# Side-chain replacements in a minibinder against a B3/B4 domain protein

The target was a B3/B4 tRNA-binding domain-containing protein from Actinomycetes.

Target sequence: MTIGSDILAPNPGMRILATAVRGIDNRTANPEIDALLAESWRAMGELAATYGSAQQHPLVAPWRDALRAMGGNGKKFPCAIESMVRRAFKSPEPVRLNPLTDFLHAMSLRHVVPLGAFDSAETGDGQIDLRRTRDGDTFRALDADEAVPVEPGEVAYAWQEHVLTRHFVWRQAARALIEPRTTDAVIVVELLPQLDEAATEAFAGDLAEGLAKHFGDAATPRILGADDTTVELGR

Starting minibinder: MDFEITYDPKTQTLYMNDTELTSFELFQDTLDELSGGDDDDPDIEDFMMDMNDIIDLLEEGNYEEAEEVAEDLNQKIAEYKESQ

Folding the sequences together gives this model.
Amino acid sequence: MTIGSDILAPNPGMRILATAVRGIDNRTANPEIDALLAESWRAMGELAATYGSAQQHPLVAPWRDALRAMGGNGKKFPCAIESMVRRAFKSPEPVRLNPLTDFLHAMSLRHVVPLGAFDSAETGDGQIDLRRTRDGDTFRALDADEAVPVEPGEVAYAWQEHVLTRHFVWRQAARALIEPRTTDAVIVVELLPQLDEAATEAFAGDLAEGLAKHFGDAATPRILGADDTTVELGR
Amino acid sequence: MDFEITYDPKTQTLYMNDTELTSFELFQDTLDELSGGDDDDPDIEDFMMDMNDIIDLLEEGNYEEAEEVAEDLNQKIAEYKESQ
């Protein structure tokens, strides 16, 4: 995984945590993950009375400025964590998709960070770049039959010309979507400096422990920043 | 003219009035017209977020909840138009 040299500069202190899982069973129901997901949504939903809106949550609020600094528009294309907190405020009943995705959604809400995951089989064994889109890049939406061109200048995760996310952290492509058949995945987490060092360590530990407990073979999480922009996962 | 988001469960298709909603950008353009281009209108922001919720729920296969959000959105847009 590689981060383009100019991607993090607009947001001093932004970091990317990357990890991977290998040889997982993503088909068998996991009651512990089901309970974890239900608890994370219930707990976030109870904060609706405290904050009133997702944008008022102190770990959500900074995302709109962060996106604007990168040339995006978080009012039109909100960070996935803002969308998830907003949904939890309206209804504390999660949708259940598959064990890995459900676990990652629970970690996302528990720690209030956006998470993405990409099936390694569809990304050249986890060869993902975080970069700006360029001429020739394409994106296929989850329910679309065909990929369409993407305008240059968005920040996106990509494999070759395949754009994997639109507007940085807004929506994921059908390519590399985590499905019940998925056995290997790259996991990425976008960390703002408002998540302090202690909270970052707690999150990384919680994520690593849960991945090892429920899915077995997981890479040690690696944190990338402006001075350390490349990582090899799972070797 | 009334503004209405509807979902046809038989064809699993989202409509904006009588037009198949084939892109998120089509909805954004309609809201821009409704607000006169006011990017800071909090009601317009709320409508954008509701549409994001609807699309997420449809992609996740939660069609019943997506329809409930769409019905609430329609009511909010109707109230917004009456207040203008």
């Amino acid at each position: 995984m590689t981060i383009g040299s100019d991607i993090l500069a607009p947001n001093p202190g932004m970091r990317i945590l990357a990890t991977a899982v290998r040889g997982i069973d993503n088909r068998t129901a996991n009651p512990e993950i089901d309970a974890l997901l239900a608890e994370s949504w219930r707990a976030m939903g109870e904060l609706a009375a405290t904050y009133g809106s997702a944008q008022q949550h102190p770990l959500v609020a900074p995302w709109r400025d962060a996106l604007r600094a990168m040339g995006g528009n978080g009012k039109k294309f909100p960070c996935a964590i803002e969308s998830m907190v907003r949904r939890a405020f309206k209804s504390p009943e999660p949708v259940r998709l598959n064990p890995l995705t459900d676990f990652l959604h629970a970690m996302s809400l528990r720690h209030v960070v956006p998470l993405g995951a990409f099936d390694s089989a569809e990304t050249g064994d986890g060869q993902i770049d975080l970069r700006r889109t360029r001429d020739g890049d394409t994106f296929r939406a989850l329910d679309a039959d065909e990929a369409v061109p993407v305008e240059p200048g968005e920040v996106a995760y990509a494999w070759q010309e395949h754009v994997l996310t639109r507007h940085f952290v807004w929506r994921q492509a059908a390519r590399a979507l985590i499905e019940p058949r998925t056995t290997d995945a790259v996991i990425v987490v976008e960390l703002l400096p408002q998540l302090d060092e202690a909270a970052t360590e707690a999150f990384a530990g919680d994520l690593a422990e849960g991945l090892a407990k429920h899915f077995g073979d997981a890479a040690t999480p690696r944190i990338l920043g402006a001075d350390d922009t490349t990582v090899e996962l799972g070797r | 003219m009334d503004f209405e988001i509807t979902y046809d469960p038989k064809t699993q298709t989202l409509y904006m009035n009588d037009t198949e909603l084939t892109s998120f950008e089509l909805f954004q353009d309609t809201l821009d017209e409704l607000s006169g281009g006011d990017d800071d209108d909090p009601d317009i922001e709320d409508f954008m977020m509701d549409m994001n919720d609807i699309i997420d729920l449809l992609e996740e296969g939660n069609y019943e909840e997506a329809e409930e959000v769409a019905e609430d959105l329609n009511q909010k847009i109707a109230e917004y138009k009456e207040s203008q």

All structures and binding effects described here were computed, and none was measured.

## N52R+L57K+E60R

This variant was predicted to be a far weaker binder than the starting design and had no reliable modelled placement. In the binder's second helix, Asn52 had hydrogen-bonded to target Trp170 and Arg171, Leu57 had grazed Arg87, and Glu60 had formed a salt bridge with Arg87. Three positive side chains plausibly repelled this arginine-rich surface.

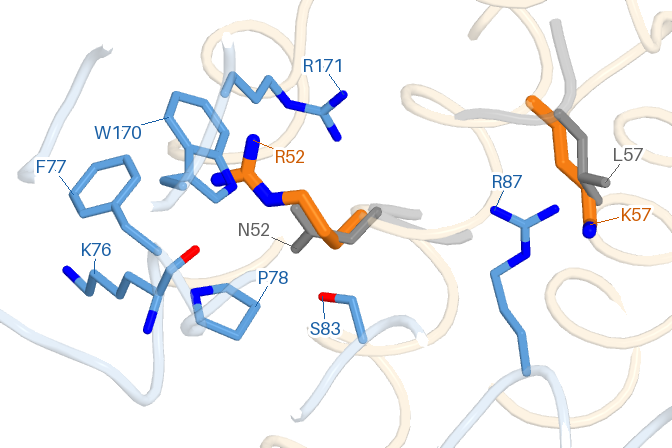
N52R and L57K, overlaid on the earlier design's pose near target Arg87, Trp170 and Arg171, with old side chains gray, new ones orange and target residues blue. These views use one predicted model apiece and draw its polar contacts as dashes; the discussion ignores those that don't recur across predictions.

## F24Y+E25G+D46Y

Predicted binding was judged worse than that of the starting design, again without a dependable placement. In the binder's first helix, Phe24 had packed against target Phe77 and Trp170, while Glu25 lay near Arg166. Binder Asp46 had paired with target Arg86. Lost charge or a helix loosened by glycine could have contributed.

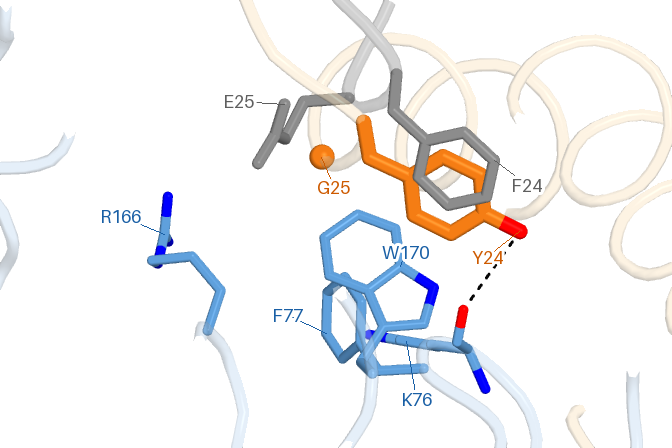
F24Y and E25G near target Phe77, Arg166 and Trp170.

## D53S

With D53S applied, predicted binding was roughly maintained. Binder Asp53, in the second helix, had formed salt bridges with target Arg86 and Lys90, whereas serine only brushed Arg86 and Arg87. New contacts from binder Glu45 and Met49 may have compensated.

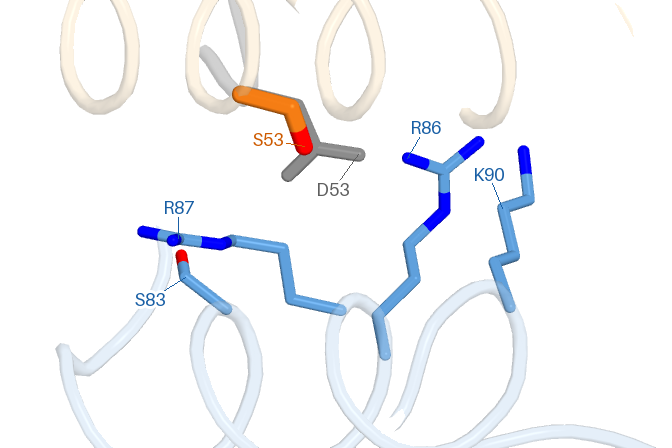
D53S beside target Arg86, Arg87 and Lys90.

## Q28S+D39L+E60L

With these replacements, the binder appeared to match the starting design in predicted binding. Binder Ser28 gave up glutamine's packing on target Phe77, and loop position 39 stayed peripheral. Leu60 still packed against target Val95 and Leu97 but lost the salt bridge to Arg87, which paired with binder Asp56 instead.

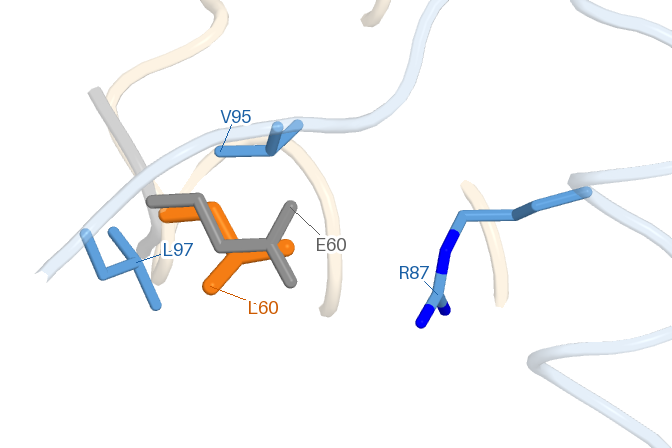
E60L near target Arg87, Val95 and Leu97.

## L57Y+E59M+E65H

For this variant, the prediction was essentially unchanged binding. Binder Tyr57 packed against target Arg87, which leucine had only grazed. Met59 kept the contact with target Leu142 but lost the salt bridge to Arg171, and position 65 remained marginal. Gains and losses may have cancelled.

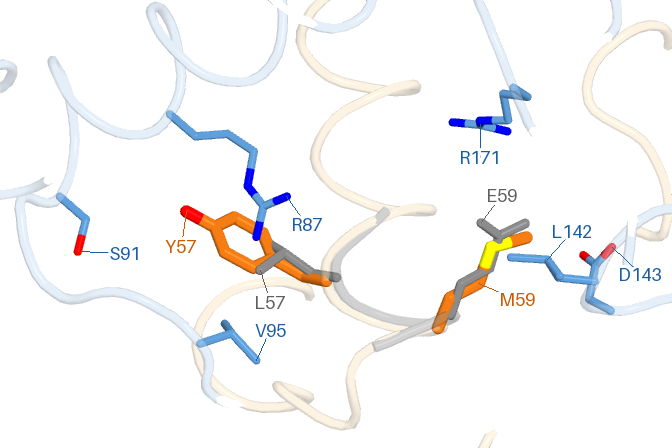
E59M and L57Y near target Arg87, Leu142 and Arg171.

## N62F

The N62F variant was predicted to bind about as well as the starting design. Binder Asn62, in a loop, had touched target Val95, and phenylalanine also reached Leu97. Binder Glu60 lost its own Val95 contact, perhaps offsetting the added nonpolar packing.

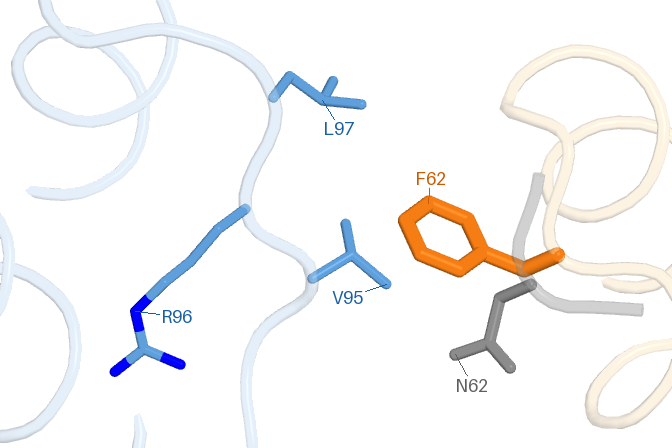
N62F beside target Val95 and Leu97.

## F24H+Q28L+D72E

Predicted binding was judged better than that of the starting design, and all three replacements were carried forward. Binder His24 preserved the packing against target Phe77 and Trp170, Leu28 rested on Lys76 rather than Phe77, and position 72 made no lasting contact. Leucine may have suited the lysine's hydrocarbon stem, although its effect was not isolated.

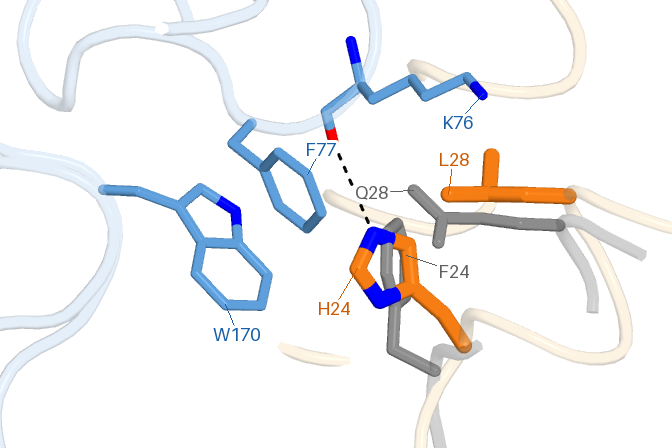
F24H and Q28L near target Lys76, Phe77 and Trp170.

## D39E

With D39E applied, predicted binding was enhanced over the best design so far, and the replacement was kept. Binder Asp39 had hydrogen-bonded to target Lys75 through a backbone contact, whereas glutamate scarcely reached that residue. Elsewhere, binder Glu25 gained a salt bridge to target Arg166 and Asp32 lost one to Lys76. These contacts did not clearly explain the gain.

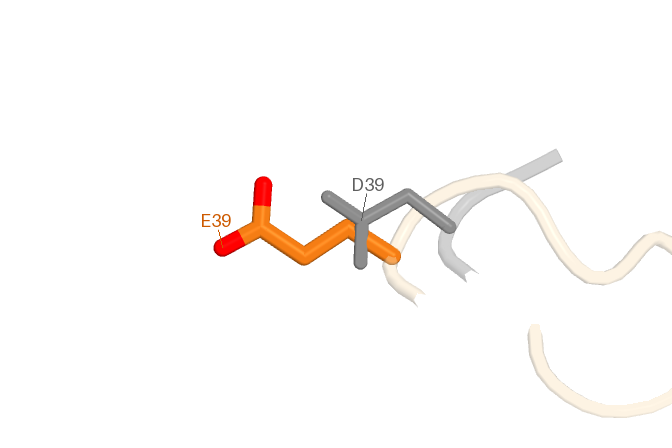
D39E, with no target residue near enough to be drawn.

## S35V+I44Y+N62F

With these replacements, the binder was predicted to outbind the best design so far, and all three were retained. Binder Ile44, in the second helix, had made no persistent contact, but tyrosine hydrogen-bonded to target Asn73 and packed against Lys75. Phe62 reached target Val95, position 35 stayed out of contact, and His24 exchanged its aromatic packing for a hydrogen bond to target Asp143. Tyrosine's reach and hydroxyl offered a plausible explanation, though it was never tested alone.

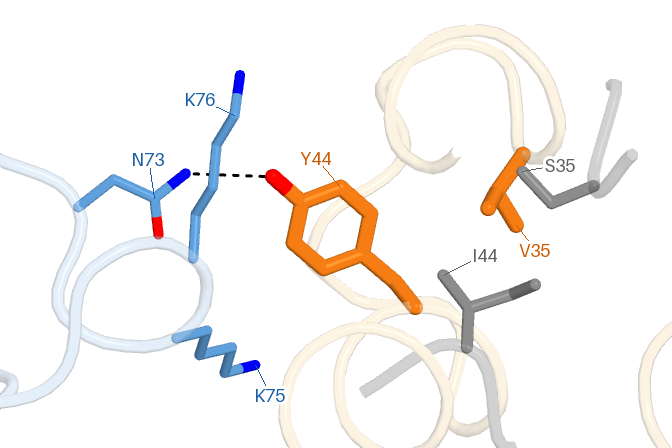
I44Y and S35V near target Asn73, Lys75 and Lys76.

## T30E+D56L+L57F

The prediction for this variant was greatly weakened binding relative to the best design so far. Binder Leu56 packed against target Arg87 but forfeited aspartate's salt bridge to Arg171. Phe57 packed on target Arg87 and Val95, and position 30 remained out of contact. The added packing apparently could not offset the lost charge pair and other contacts, including binder Tyr44's bond to target Asn73.

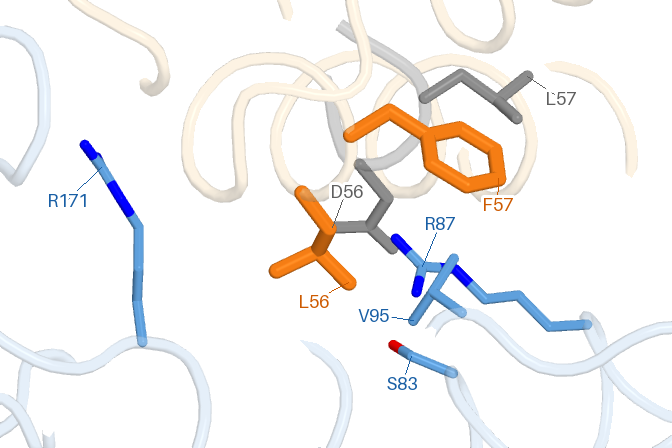
D56L and L57F near target Arg87, Val95 and Arg171.

## D32E+E45D+E59Q

This variant was predicted to be a weaker binder than the best design so far. Binder Glu32 preserved the contacts with target Lys76. The shorter Asp45 kept its salt bridge to target Arg64 but no longer packed against it, and Gln59 lost the bridge to Arg171. Either loss could have contributed.

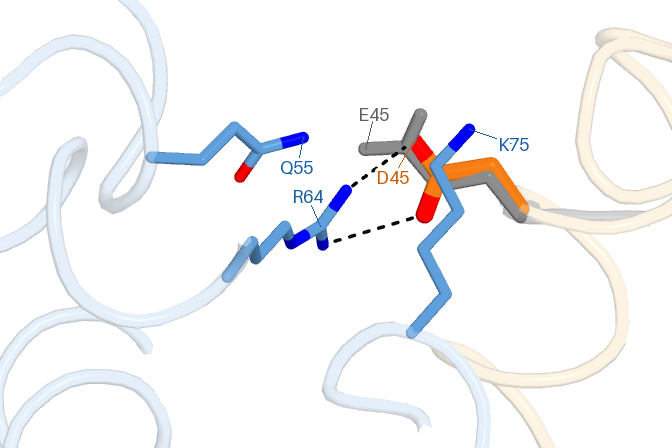
E45D near target Gln55, Arg64 and Lys75.

## M48I

Predicted binding was judged far worse than that of the best design so far. Binder Met48, in the second helix, had packed against target Lys75 and Lys76, while isoleucine reached only Lys76. Contacts at binder His24 and Glu25 also rearranged. A long, flexible side chain probably fitted along the two lysines better than a short, branched one.

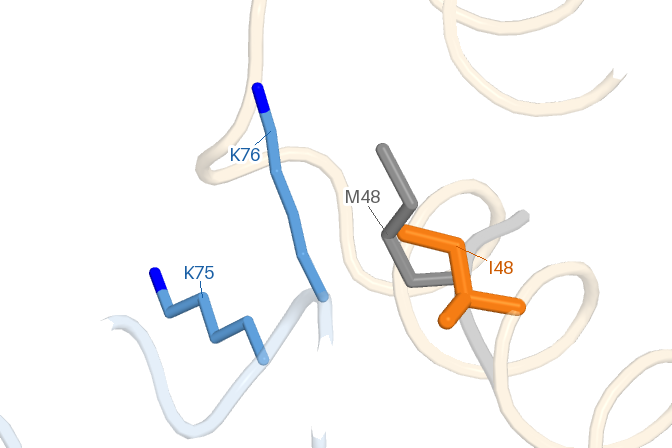
M48I beside target Lys75 and Lys76.

## D56L

With D56L alone, predicted binding was sharply reduced from the best design so far. The binder lost its salt bridge from this position to target Arg171, and leucine merely brushed Ser83 and Arg87. This suggested that the carboxylate was important, and that its removal could account for the decline in T30E+D56L+L57F.

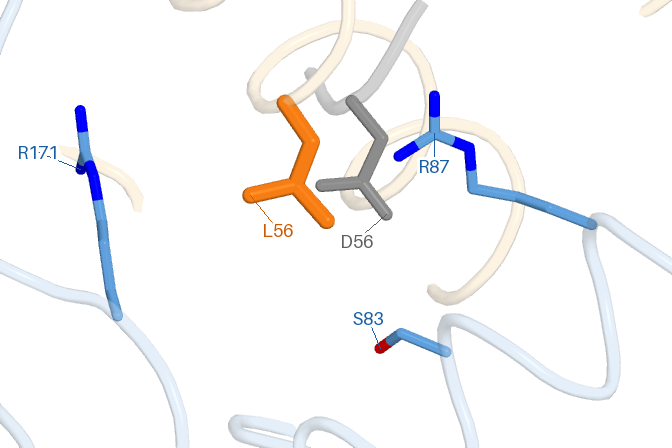
D56L near target Ser83, Arg87 and Arg171.

## H24F+L28D+E60L

With these replacements, the binder was predicted to fall far short of the best design so far, and its placement shifted. Binder Phe24 regained aromatic packing but lost the bond to target Asp143. Asp28 paired with target Lys76 while abandoning leucine's contacts with Phe77 and Trp170, and Leu60 lost the Arg87 bridge. Since E60L had been tolerated in an earlier combination, the first-helix changes seemed the likelier cause.

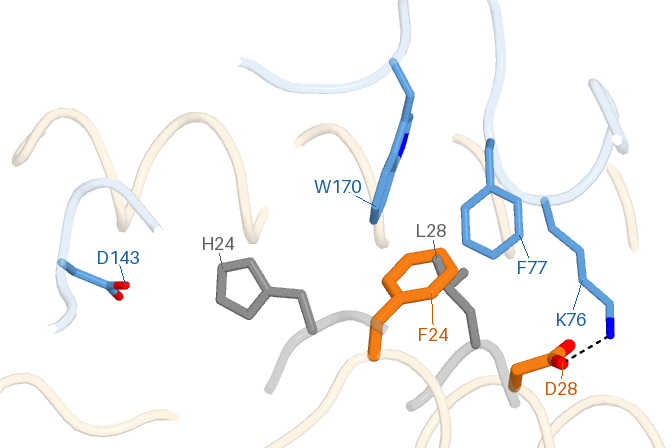
L28D and H24F near target Lys76, Phe77, Asp143 and Trp170.

## E59Q

For E59Q, the prediction was binding comparable to the best design so far, which was retained. Binder Gln59 replaced the salt bridge to target Arg171 with a hydrogen bond and removed a like-charge approach to Asp143, possibly an even exchange. The decline in D32E+E45D+E59Q therefore probably involved the other replacements.

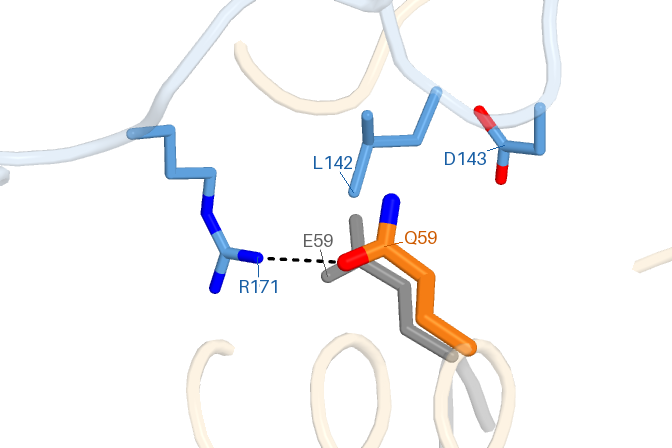
E59Q near target Leu142, Asp143 and Arg171.

## The final design and the target's preferences

The best design overall carried F24H+Q28L+S35V+D39E+I44Y+N62F+D72E. It was predicted to bind far better than the starting design, with a confidently modelled interface.

Final sequence: MDFEITYDPKTQTLYMNDTELTSHELFLDTLDELVGGDEDDPDYEDFMMDMNDIIDLLEEGFYEEAEEVAEELNQKIAEYKESQ

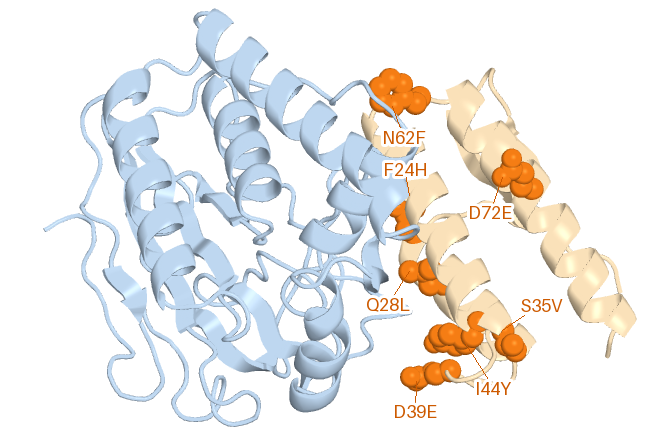
The final complex, with the target pale blue, the binder pale orange and side chains differing from the start shown as orange spheres.

The predictions favored an acidic binder face against this basic surface. Single replacements most clearly supported binder Asp56 opposite target Arg171, Met48 along Lys75 and Lys76, and glutamate at loop position 39. Combined replacements were consistent with binder Leu28 against target Lys76, Phe77 and Trp170, His24 bonding to Asp143, and Tyr44 reaching Asn73 and Lys75. More tentatively, they favored keeping binder Asp32 and Glu45 opposite target Lys76 and Arg64.

Binder positions 53, 59 and 62 appeared more permissive, so not every salt bridge was essential. The predictions argued against leucine at 56 and isoleucine at 48 and, less directly, against a charge at 28 or added positive side chains facing the target's arginines.